Researcher: The target is a phage gp6-like head-tail connector protein from Planctomycetia: MLDTLSNVKDALLVATGDDDDTLTRLLAAADSFIAEHTGRAFGGGTFTEVHAGNTGLLFLRNYPVSAVAGVRVDAARQFGTDTILPAANYVLHADRGVIESVGGVFLRSRGRRGSAGAPGTVQVTYSTPTDAVPGAVKEALSQLVGHWYRLAKTSEDLGGVLLTETSDGAETKQYTWSLASGLKVPAGVLQILAPFRVPAA

The starting nanobody, numbered sequentially along its chain, is: EVQLVESGGGLVQPGGSLRLSCTASGMISDSNVMGWYRQAPGNQRELAATISSRGVITYADSVKGRFTISRDKNTVYLQMNSLKPEDTAVYYCHLFLIDDDYWIPFYWGQGTQVTVSS

Modeller: All structures and binding changes here are computed predictions of each variant's interface, not measurements.

Researcher: The binder's I104, in CDR3, rests against target F33, W148 and V185 and shares a backbone hydrogen bond with L183. What's the verdict on I104V?

Modeller: Favourable: predicted binding improves, and this becomes the running best. Valine keeps those contacts and adds one with L183, while binder D101 gains a hydrogen bond to target K184. The shorter side chain probably seats more easily in this hydrophobic patch.

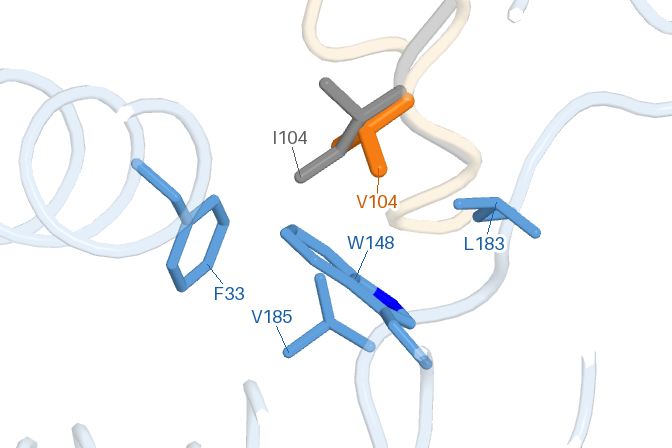
I104V beside target F33, W148, L183 and V185, with the old side chain gray, the new one orange and target residues blue. Each close-up shows one of several predicted models, with close polar atoms joined by dashes; the text goes by what most predictions agree on, which may be fewer bonds.

Researcher: Binder S31, in CDR1, touches and hydrogen-bonds to target E36. With S31D, would the nanobody hold on more firmly?

Modeller: No, far less firmly, by prediction. The mutant has no reliable placement on the target. Aspartate's negative charge probably repels the glutamate.

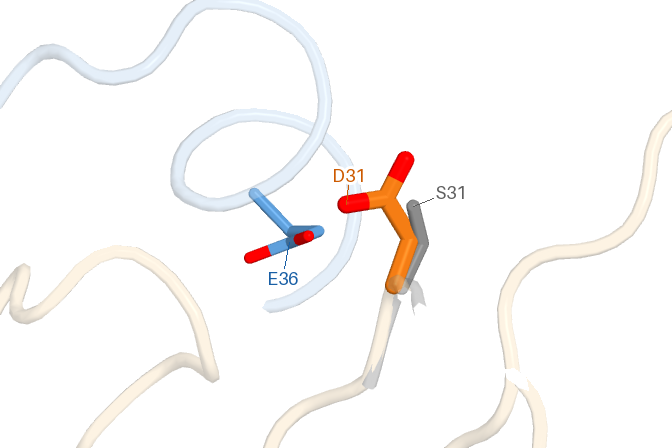
S31D laid onto the earlier design's pose, beside target E36.

Researcher: Binder F96, in CDR3, lies against target A29, S32 and F33. How would you describe the impact of F96Y?

Modeller: Negative, most likely. Tyrosine reaches A28 but loses F33, and binder V104 loses contact with target L183 and V185. The added hydroxyl may fit poorly against this largely nonpolar stretch of helix.

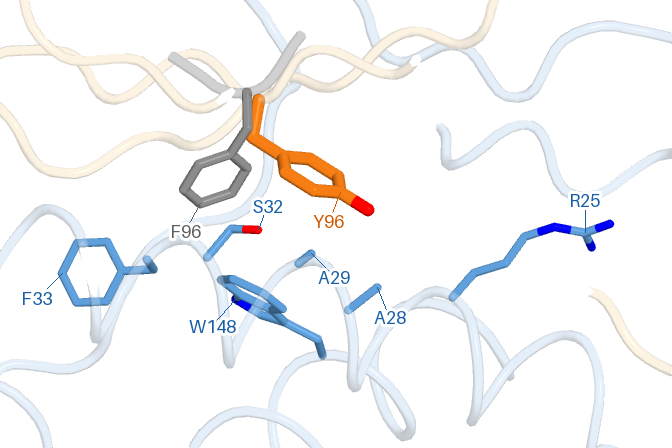
F96Y with target R25, A28, A29, S32, F33 and W148.

Researcher: Binder Y102, also in CDR3, contacts target F33, H37, V185 and L190, with a backbone hydrogen bond to V185. Is Y102L expected to increase affinity?

Modeller: No, a decrease is expected. Leucine only grazes target L183, K184, V185 and L190, the backbone bond disappears, and the binder shifts. A broad ring seems necessary to span this surface and steady the loop.

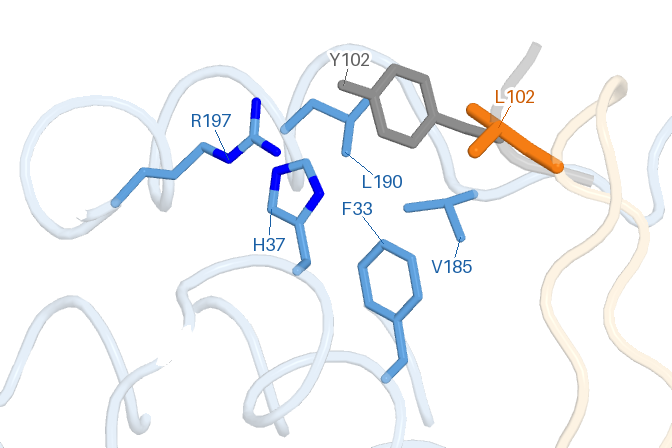
Y102L with target F33, H37, V185, L190 and R197.

Researcher: Back to binder S31 and its hydrogen bond with target E36. Say whether S31Q raises binding.

Modeller: It doesn't; predicted binding is flat. Glutamine still touches E36, without the hydrogen bond. That suggests the bond is dispensable and aspartate's trouble is its charge.

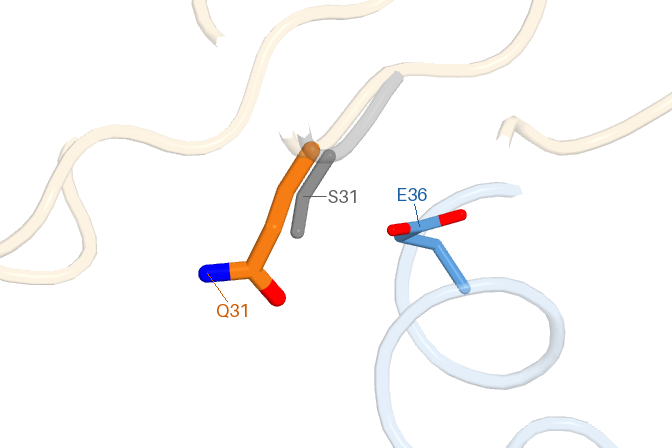
S31Q beside target E36.

Researcher: Binder D30, in CDR1, only brushes target E36. What's the verdict on D30N?

Modeller: Neutral, with predicted binding about unchanged. Asparagine makes no lasting contact with the target. This position is probably too peripheral for removing its charge to matter.

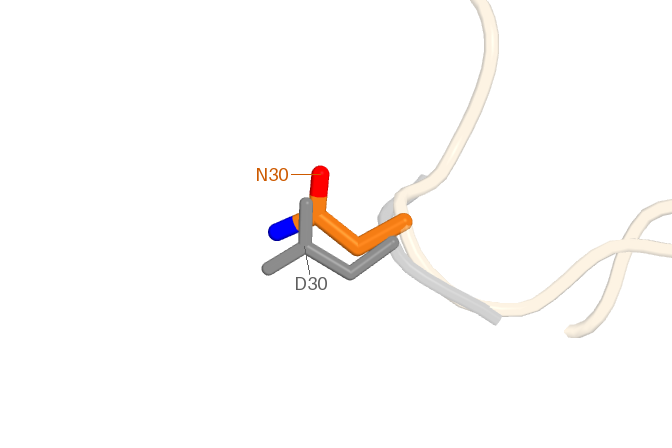
D30N, with no target residue near enough to be drawn.

Researcher: Binder N32, in the same loop, also makes just a glancing contact with target E36. Would N32L give a firmer hold?

Modeller: No, a much weaker one is predicted, and no convincing complex emerges. The contacts don't explain this. Asparagine may help shape CDR1, but that is a guess.

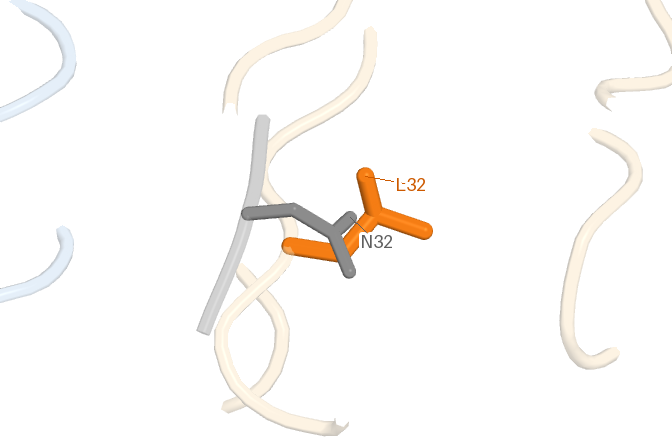
N32L, with no target residue near enough to be drawn.

Researcher: Next door, binder V33 sits against target S32. What impact does V33F have?

Modeller: Strongly negative, most likely. The prediction cannot settle on a binding position. Valine is already against the target helix, so a phenyl ring probably has no room.

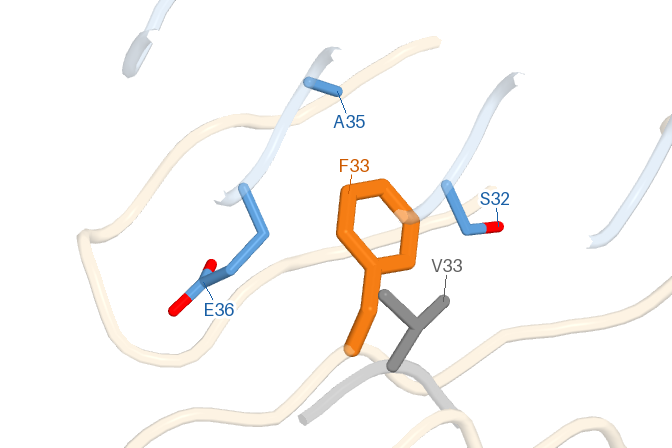
V33F with target S32, A35 and E36.

Researcher: Binder S52, in CDR2, touches and hydrogen-bonds to target E36. Is S52D expected to increase affinity?

Modeller: No, a large decrease is expected, with no dependable bound arrangement. Binder S53 and R54 also hydrogen-bond to E36 in the running best. Aspartate would replace a donor in that cluster with a charge that likely repels the glutamate.

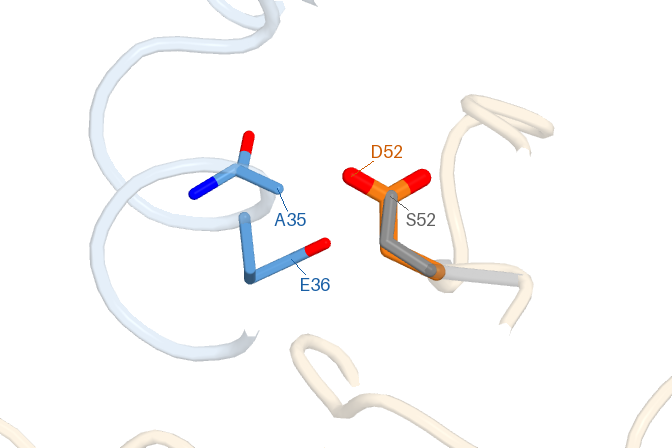
S52D laid onto the earlier design's pose, beside target A35 and E36.

Researcher: Return to binder F96, against target A29, S32 and F33. Does F96L raise binding?

Modeller: It does in the prediction, making I104V+F96L the running best. Leucine keeps all three contacts. Nearby, binder H94 now touches target A28 and hydrogen-bonds to S32, although binder S31 loses its bond to E36. A smaller nonpolar side chain plausibly lets its neighbours settle against the helix.

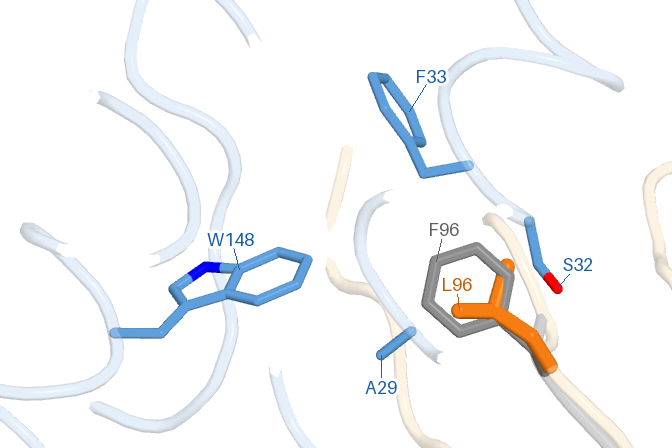
F96L with target A29, S32, F33 and W148.

Researcher: Binder Y102 still meets target F33, H37, V185 and L190. What's the verdict on Y102W?

Modeller: Neutral: predicted binding stays about level, so tyrosine remains. Tryptophan gives up packing against V185 but keeps the backbone bond to it and the other contacts. Binder D101 also forms a salt bridge with target K184. Either large aromatic appears to cover the surface that leucine cannot.

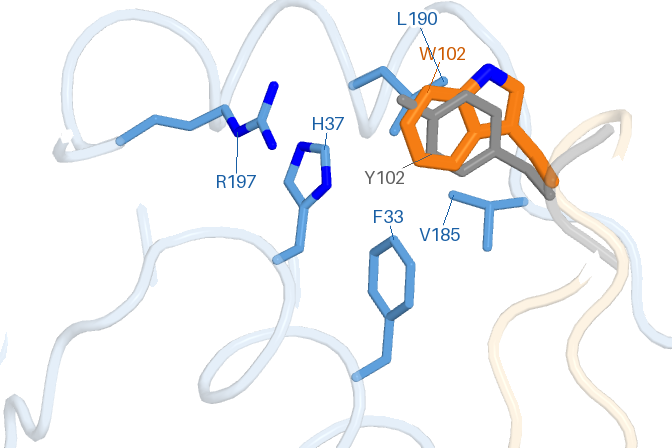
Y102W with target F33, H37, V185, L190 and R197.

Researcher: Binder V56, in CDR2, nestles against target A35, G39, R40 and A41. Would V56F make the binder hold more firmly?

Modeller: No, the modelled hold is far weaker. Phenylalanine keeps R40 and A41 and reaches R61, but leaves A35 and G39. Binder S53 and R54 lose their backbone hydrogen bonds to target E36. The ring is probably too bulky and pries CDR2 away.

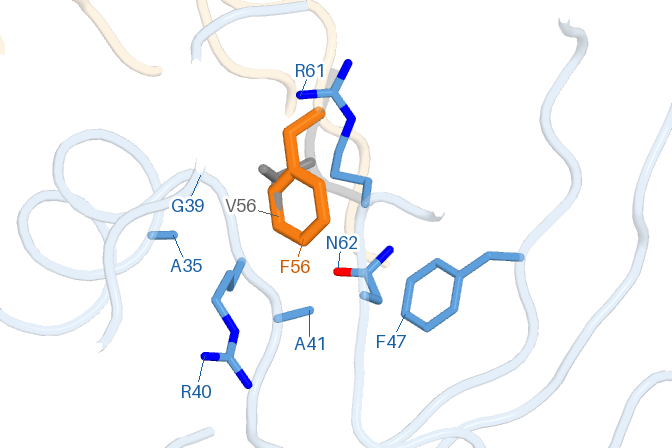
V56F with target A35, G39, R40, A41, F47, R61 and N62.

Researcher: Binder V104 sits among target F33, W148, L183 and V185. How would you describe the impact of V104D?

Modeller: Very negative, most likely, and the mutant finds no credible docking position. Burying a carboxylate there would strip away its water with no compensating partner. Isoleucine and valine both avoid that cost.

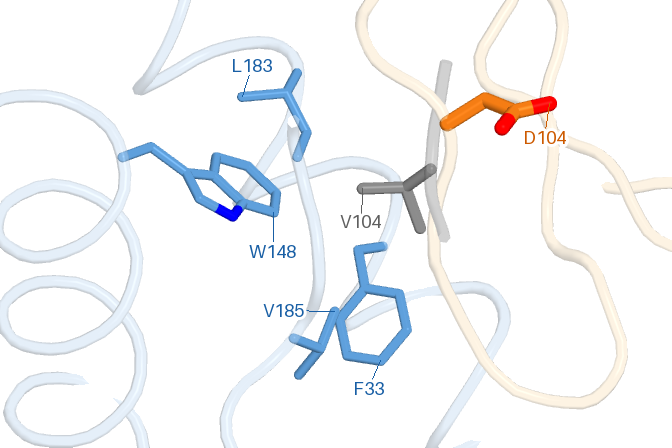
V104D laid onto the earlier design's pose, with target F33, W148, L183 and V185.

Researcher: Binder T50, in CDR2, scarcely reaches target S32. Is T50R expected to increase affinity?

Modeller: No, little change is expected, so threonine stays. Arginine contacts target D31 and S32 and forms a salt bridge with D31, while binder Y37 and L47 lose touch with target M1. Those losses, or the cost of pinning down a flexible charged side chain, may cancel the gain.

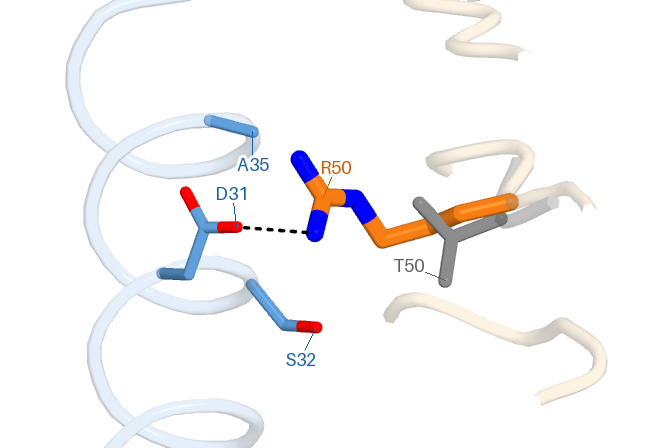
T50R with target D31, S32 and A35.

Researcher: Binder L96 lies against target A29, S32 and F33. Say whether L96H raises binding.

Modeller: It doesn't; it sharply lowers predicted binding, leaving no trustworthy bound structure. With tyrosine also faring worse than phenylalanine, the likely reason is that this spot dislikes polar groups.

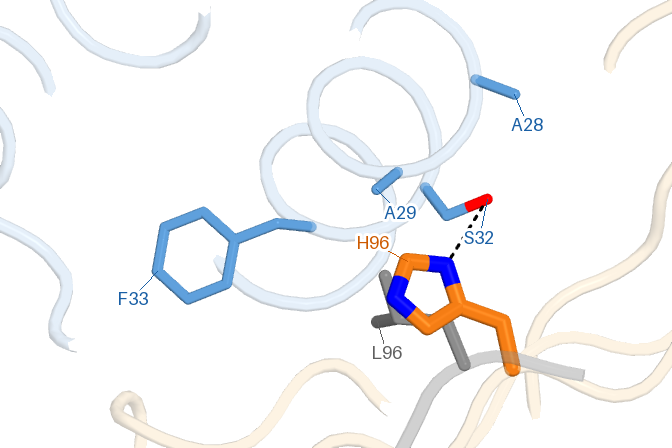
L96H with target A28, A29, S32 and F33.

Researcher: Which design comes out best overall?

Modeller: I104V+F96L. It is predicted to bind far better than the start, though confidence in its interface is only moderate. Its sequence is: EVQLVESGGGLVQPGGSLRLSCTASGMISDSNVMGWYRQAPGNQRELAATISSRGVITYADSVKGRFTISRDKNTVYLQMNSLKPEDTAVYYCHLLLIDDDYWVPFYWGQGTQVTVSS

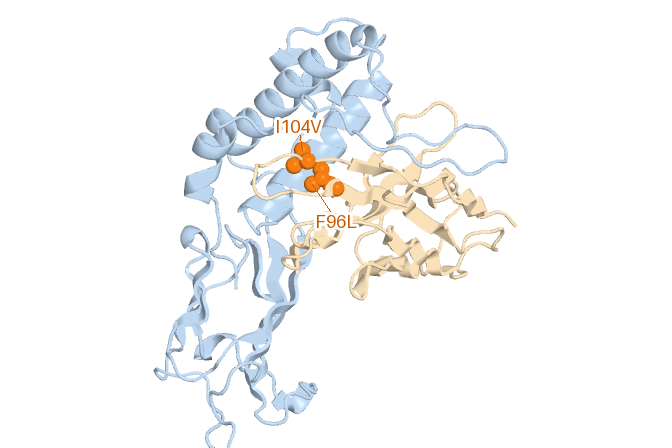
The whole final complex, with the target pale blue, the binder pale orange and the side chains changed by I104V+F96L as orange spheres.

Researcher: What does this target want from a binder?

Modeller: The predictions favor a close, nonpolar CDR3 fit around target F33. That means leucine at binder 96, valine at 104, and a large aromatic, tyrosine or tryptophan, at 102, with the loop's backbone bonded to target L183 and V185. They also favor keeping binder S52, S53 and R54 as hydrogen-bond donors around target E36, with compact valines at binder 33 and 56.

They argue against aspartate at binder 31, 52 or 104, polar rings at 96, bulky rings at 33 or 56, and leucine at 32 or 102. Binder 30 tolerates asparagine, 31 glutamine and 50 arginine, but none brings a predicted gain, even where it adds a salt bridge.